Tuning a minibinder against an Anaerococcus anti-sigma factor antagonist

The binder covers a mostly helical face of the anti-sigma factor antagonist from Anaerococcus, where leucine, isoleucine and methionine side chains lie among polar and charged ones, including two aspartates in loops. It is a 94-residue minibinder and meets this face with its first two helices.

Target sequence: MFDKKIVNEDNLQTINLIGDLDVYSEDEFKTFINEEIDPNKNITIDLKDLDYIDSTGLGMFMNIYKMLNDNNKEIKIINAKDNIKKLFRITDLTDLFDME

Starting binder sequence: MTKKEKDEAFFEIVKLRMKKALEKIEEFKKEKTEESFEEVEFVAVLIVGMLGKMSNYKLANKVNKAIEKVLAVPLNERAKAAEELEKVLKKVLN

Predicted starting complex, target first:
């Protein structure tokens, strides 16, 4: 099961991702990125409620990273669980997302 | 930065993941566990997605075919099968 919530502020979007982000939720998340993400705002992604991510999901984070970086905006990830942090470490992505 | 410079900078990020994949392959060759191979696969599939985002479909396809060949054999044969994946990545990094 996959869900997402977004809070819009003047210069920041905070996105809460919930459940499993994988090949089965890919199309839903891509649609969300295209419709709700403003590449002219910084983004914080809160992963406190994300239980699982696969390499497809990490690839979608890289898509967001490139989109924001192309607009001189920053993305950061907060509250990732240990199993998810490990995946960012093995792919060497921790610094790109300013993870805690 | 120009679009060209931004794309070049992103490709450098992709190449860092390619170096990481080579490291994970060497770790897998030493450990030979399912867990160590899962890390190889995870990084390789990420690289394919990043290359696709850049519309570098030719290179994405080469990496994808190489990892598919590795996945097509049992775990105890994957170190040998990974030699093709290693060649693809090393050619890009050189």
């Amino acid at each position: 099961m996959f869900d997402k919530k977004i809070v819009n502020e003047d210069n920041l979007q905070t996105i809460n991702l919930i459940g499993d982000l994988d090949v089965y939720s890919e199309d839903e998340f891509k649609t969300f990125i295209n419709e709700e993400i403003d590449p002219n705002k910084n983004i914080t992604i809160d992963l406190k409620d994300l239980d699982y991510i696969d390499s497809t999901g990490l690839g979608m984070f890289m898509n967001i990273y490139k989109m924001l970086n192309d607009n001189n905006k920053e993305i950061k990830i907060i509250n990732a669980k240990d199993n998810i942090k490990k995946l960012f470490r093995i792919t060497d992505l921790t610094d790109l997302f300013d993870m805690e | 930065m120009t679009k060209k410079e931004k794309d070049e900078a992103f490709f450098e990020i992709v190449k860092l993941r390619m170096k990481k994949a080579l490291e994970k392959i060497e770790e897998f060759k030493k450990e030979k566990t399912e867990e160590s191979f899962e890390e190889v696969e995870f990084v390789a599939v990420l690289i394919v997605g990043m290359l696709g985002k850049m519309s570098n479909y030719k290179l994405a396809n080469k990496v994808n075919k190489a990892i598919e060949k590795v996945l097509a054999v049992p775990l105890n044969e994957r170190a040998k099968a990974a030699e093709e994946l290693e060649k693809v990545l090393k050619k890009v990094l050189n």

Every structure and every verdict on binding here comes from prediction, with nothing measured. Each round makes one swap in the binder and compares it with the baseline, the best design so far.

We begin by evaluating F42->Q, which is predicted to hurt binding. On binder helix 2, F42 lies against target D54, S55, L58, L87, I90 and T91, a largely nonpolar patch. With glutamine the complex cannot be modelled reliably, so there are no new contacts to read, but a polar amide would probably be costly to bury there. The starting design remains the baseline.

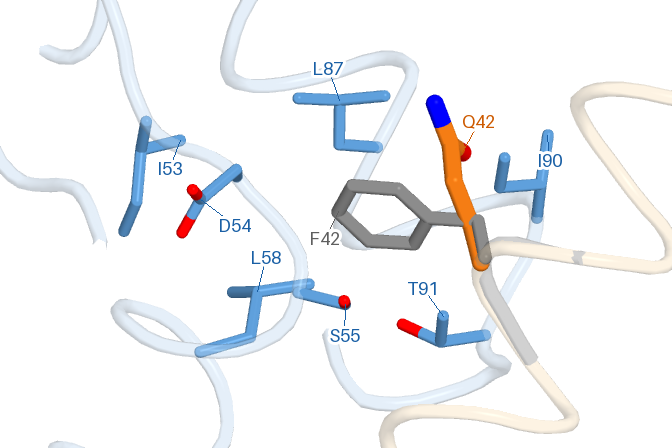
F42->Q overlaid on the earlier pose, with the old side chain gray, the new one orange, and target residues including S55, L58, L87 and I90 blue. In every panel, a dashed line is a polar contact in that particular model; the text counts only contacts that most of the models share.

Once F42->L is introduced, the design becomes a much tighter binder in the prediction. Leucine lets go of target D54, keeps the ring's other partners and adds a backbone hydrogen bond to S55. Nearby, binder V43 reaches target I90, while binder L46 picks up target L93 and its own backbone hydrogen bond to S55. A smaller side chain that is still hydrophobic seems to let the helix settle better. L42 is carried forward.

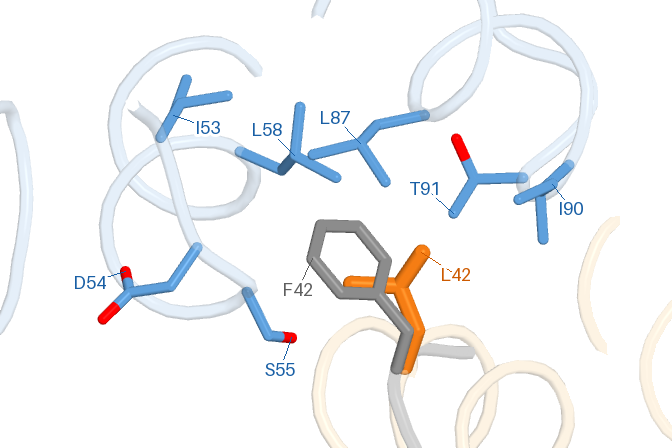
F42->L among target residues including S55, L58, L87, I90 and T91.

The V14->I variant's affinity is estimated to be close to the baseline's. Neither side chain at this helix 1 position keeps hold of the target, so the extra carbon presumably has nothing to work on. The backbone hydrogen bonds from binder L42 and L46 to target S55 disappear at no evident cost. V14 stays.

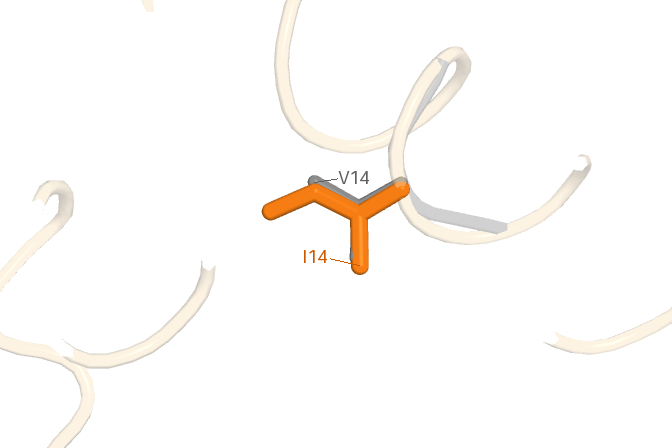
V14->I, with no target residue near enough to draw.

M54->I is likely to be strongly detrimental to binding relative to the baseline. Binder M54, on helix 2, only grazes target K66. Isoleucine makes no lasting contact, and binder L46 loses its backbone bond to target S55. That bond also vanished harmlessly in the previous round, so the contacts do not explain so large a drop. Perhaps a beta-branched residue sits poorly in this part of the helix. We keep M54.

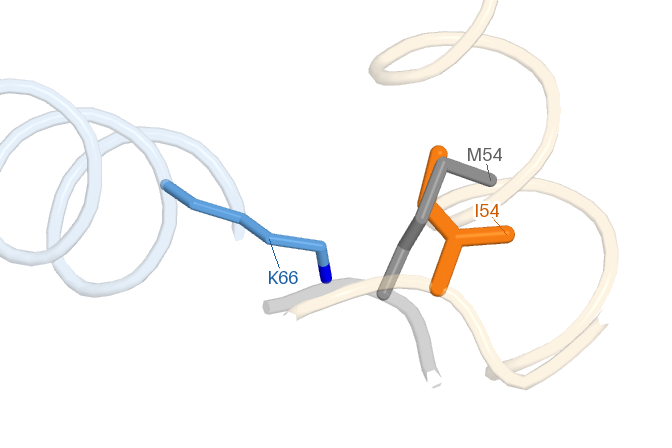
M54->I beside target K66.

Following F10->R, the modelled complex shows severely impaired binding. F10, on binder helix 1, rests against target M62 and K66, where a ring can cover both the methionine and the hydrocarbon stem of the lysine. The arginine variant has no dependable placement on the target. Losing the ring is a plausible cause, and a positive charge beside K66 may add to the trouble. The baseline is unchanged.

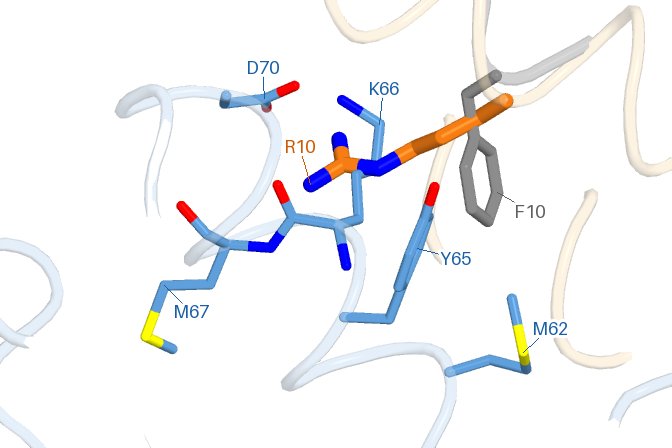
F10->R overlaid on the earlier pose, near target M62, Y65, K66 and D70.

Evaluated at the same position, F10->V hurts predicted binding badly. Again the binder cannot be placed with any certainty. Valine is hydrophobic and uncharged, so charge cannot be the whole story here. It is probably too short to span target M62 and K66 as the ring does, and F10 is retained.

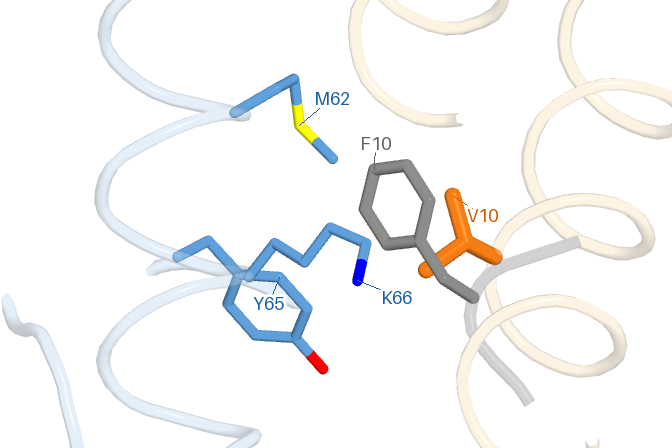
F10->V with target M62, Y65 and K66.

With K53->I in place, the design is expected to bind more tightly. In the baseline, this helix 2 lysine leans on target N63 and K66. Isoleucine keeps both and also reaches M62, while binder I13 gains contact with target L96. The likely benefit is more nonpolar cover for the methionine, together with removal of a positive charge next to K66. I53 joins L42 in the baseline.

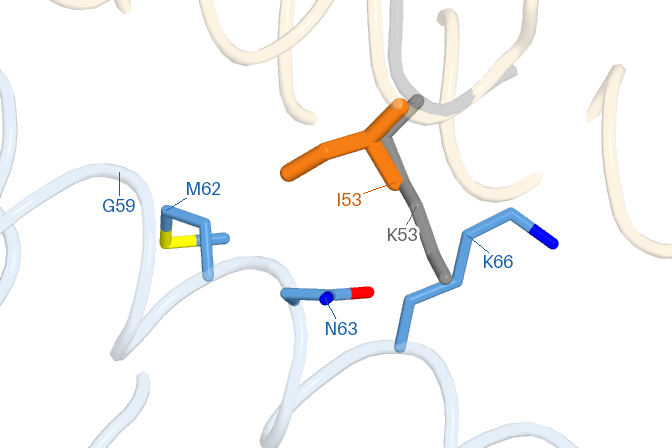
K53->I with target G59, M62, N63 and K66.

For the K20->M variant, estimated affinity is about level with the baseline. K20, on binder helix 1, forms a salt bridge with target D92. Methionine gives up the charge pair but lies against both T91 and D92. Elsewhere, binder K6 gains a hydrogen bond to target N72, and binder V43 loses target I90. Either the salt bridge is worth little or the changes offset one another. K20 stays.

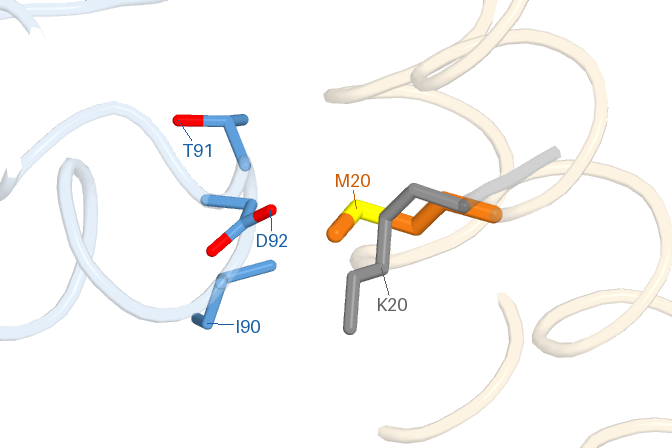
K20->M with target I90, T91 and D92.

R17->K is predicted to be neutral for binding. From binder helix 1, arginine touches target D92 and hydrogen-bonds to the backbone of T91 and D92. Lysine does the same and also rests on T91 and L93, so one long, positive donor apparently stands in for another. Binder K3 and K6 add contacts around target N69, D70 and N72, while binder V43 leaves target I90. The swap is not kept.

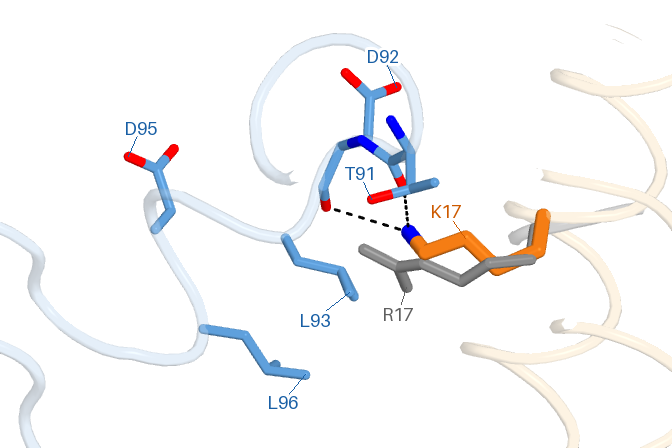
R17->K with target T91, D92, L93, D95 and L96.

After F10->L, the complex shows a large loss of computed binding. No trustworthy arrangement emerges to compare with the ring's hold on target M62 and K66. Leucine is longer than valine and comfortable in a helix, which suggests that this site needs the breadth or flatness of phenylalanine. The exchange favored at binder position 42 does not transfer here, and F10 remains.

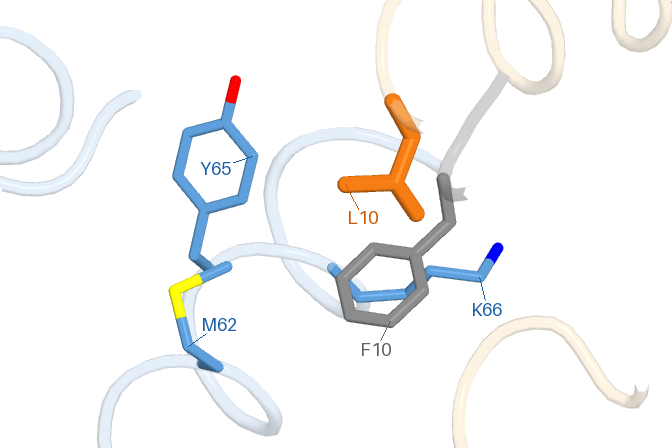
F10->L with target M62, Y65 and K66.

Next to be evaluated is L46->M, which sharply reduces predicted binding. L46, on binder helix 2, fits against target L58, T91 and L93. Methionine keeps T91 and L93 but loses L58, and the backbone bond from binder L42 to target S55 goes too. Leucine's forked tip probably bridges this patch in a way that a flexible, unbranched chain cannot. We keep L46.

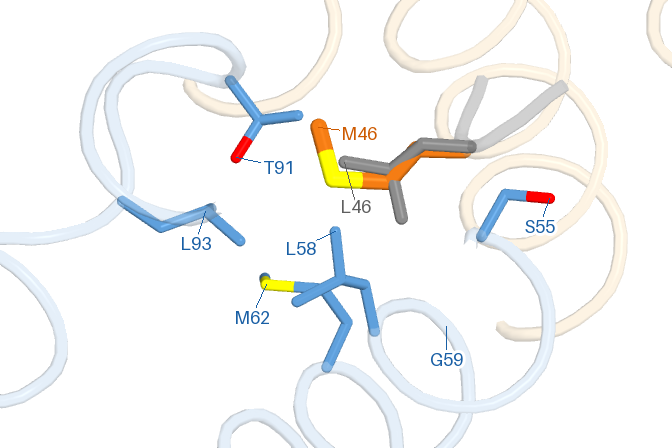
L46->M among target residues including L58, M62, T91 and L93.

Once R17->I is introduced, the modelled binder is neither tighter nor weaker. Isoleucine cannot supply arginine's hydrogen bonds to the backbone of target T91 and D92, and it only brushes T91 and L93. Meanwhile binder K3 forms a salt bridge with target D70, and binder K6 bonds to the backbone of target N69. These may compensate, or the arginine's bonds may matter less than they appear to. R17 stays.

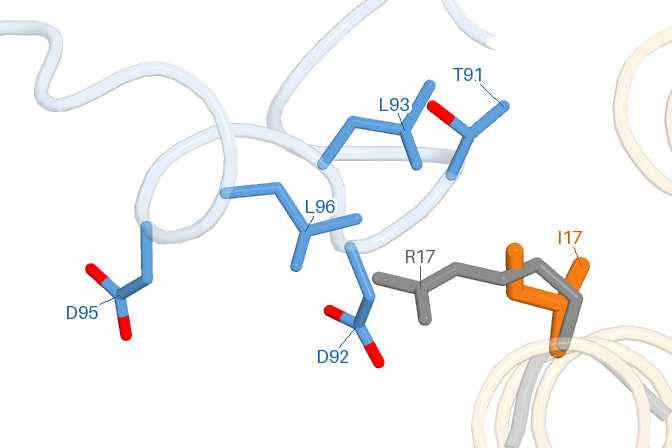
R17->I with target T91, D92, L93, D95 and L96.

The F10->P variant's affinity is estimated to be far below the baseline's. Proline holds neither target M62 nor K66, and the loss spreads along helix 1: binder K6 comes away from target D70, binder D7 loses its salt bridge to target K66, and binder I13 leaves target Y65. Besides removing the ring, proline lacks a backbone NH and probably distorts the helix. The baseline keeps F10.

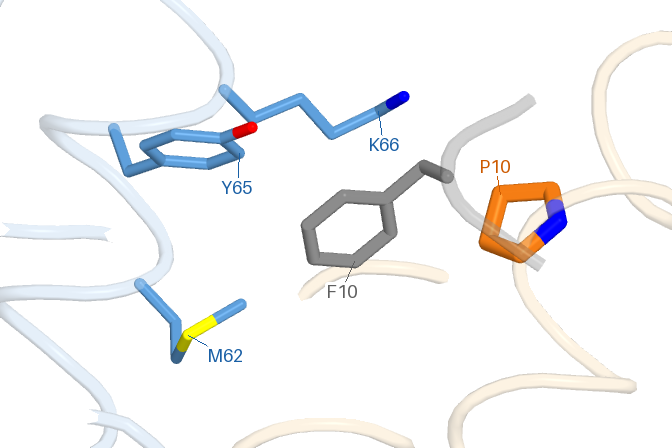
F10->P with target M62, Y65 and K66.

Relative to the baseline, V43->I is likely neutral for binding. On binder helix 2, valine touches target I90 and T91, whereas isoleucine touches only T91 and binder K24 picks up I90. Binder I13 also loses target L96, and binder L42 its backbone bond to target S55. The added bulk seems merely to shuffle contacts, so V43 remains.

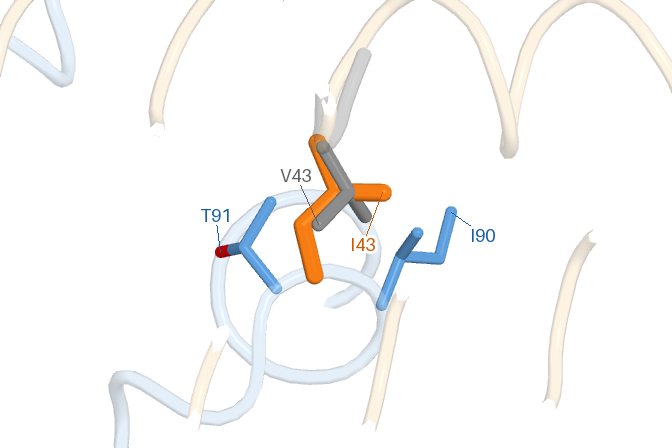
V43->I with target I90 and T91.

Following V45->K, the complex shows improved binding in the prediction. This helix 2 valine sits against target S55, which lysine only skims. Binder I13 loses target L96 and binder L42 loses its backbone bond to S55, so the contacts do not account for the gain. Lysine may suit a partly exposed helical site better, or feel a distant attraction to target D54, though no salt bridge appears. K45 is carried forward with L42 and I53.

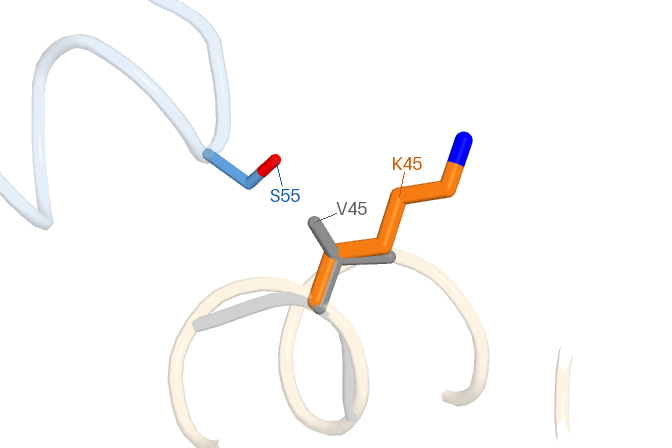
V45->K beside target S55.

On evaluation, K6->Q neither helps nor hurts predicted binding. At this helix 1 position, both lysine and glutamine lie against target D70 and hydrogen-bond to its backbone. The contact therefore seems not to need a positive charge. K6 stays.

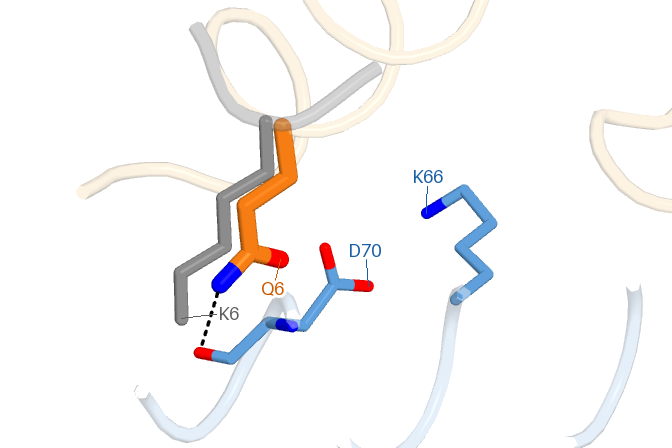
K6->Q with target K66 and D70.

When R17->K is introduced on the baseline that now carries K45, the design is expected to bind about as tightly as before. Arginine here has a salt bridge to target D92, which lysine lacks. Lysine preserves the bonds to the T91 and D92 backbone and the contact with L93, but leans on T91 in place of D92, and binder V43 again loses target I90. The position looks tolerant, and R17 is retained.

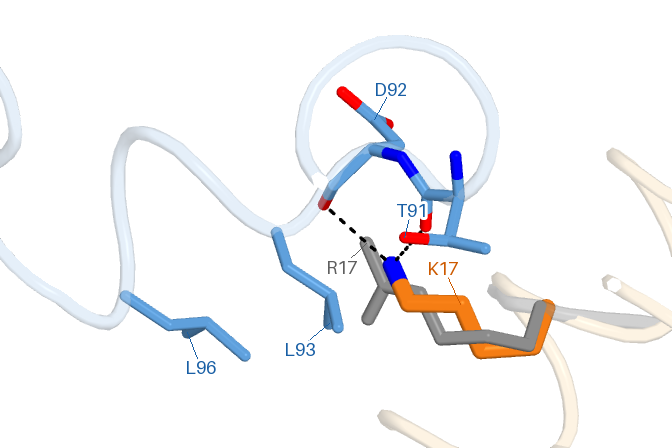
R17->K with target T91, D92, L93 and L96.

The best design overall is F42->L/V45->K/K53->I, with a confidently modelled interface and predicted binding far better than the starting design's.

Final binder sequence: MTKKEKDEAFFEIVKLRMKKALEKIEEFKKEKTEESFEEVELVAKLIVGMLGIMSNYKLANKVNKAIEKVLAVPLNERAKAAEELEKVLKKVLN

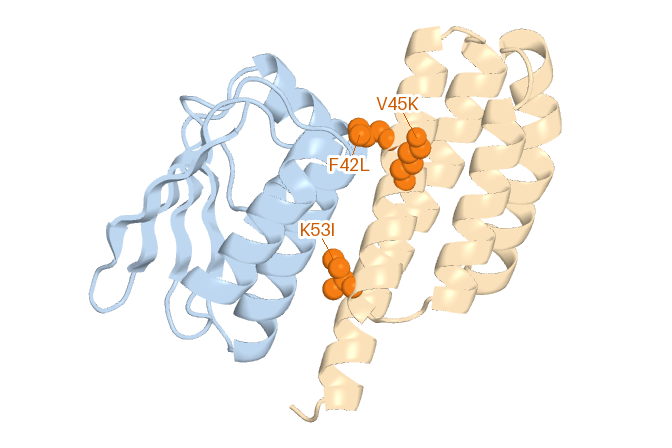
The whole final complex, with the target pale blue, the binder pale orange and the side chains from F42->L/V45->K/K53->I as orange spheres.

For this target, the predictions favor hydrophobic side chains of particular shapes in two places. Over target L58, L87, I90, T91 and L93, they prefer leucine at binder positions 42 and 46, ahead of phenylalanine or glutamine at 42 and methionine at 46. Over target M62 and K66, they prefer phenylalanine at binder position 10 and isoleucine rather than lysine at 53. Arginine, valine, leucine and proline at 10 are all to be avoided.

They also favor lysine over valine at binder position 45 and methionine over isoleucine at 54, although those residues hardly reach the target. Binder positions 6, 14, 17, 20 and 43 accept the swaps tried with little predicted change, even where a salt bridge or hydrogen bond is lost, so the fit at the two hydrophobic patches deserves attention first.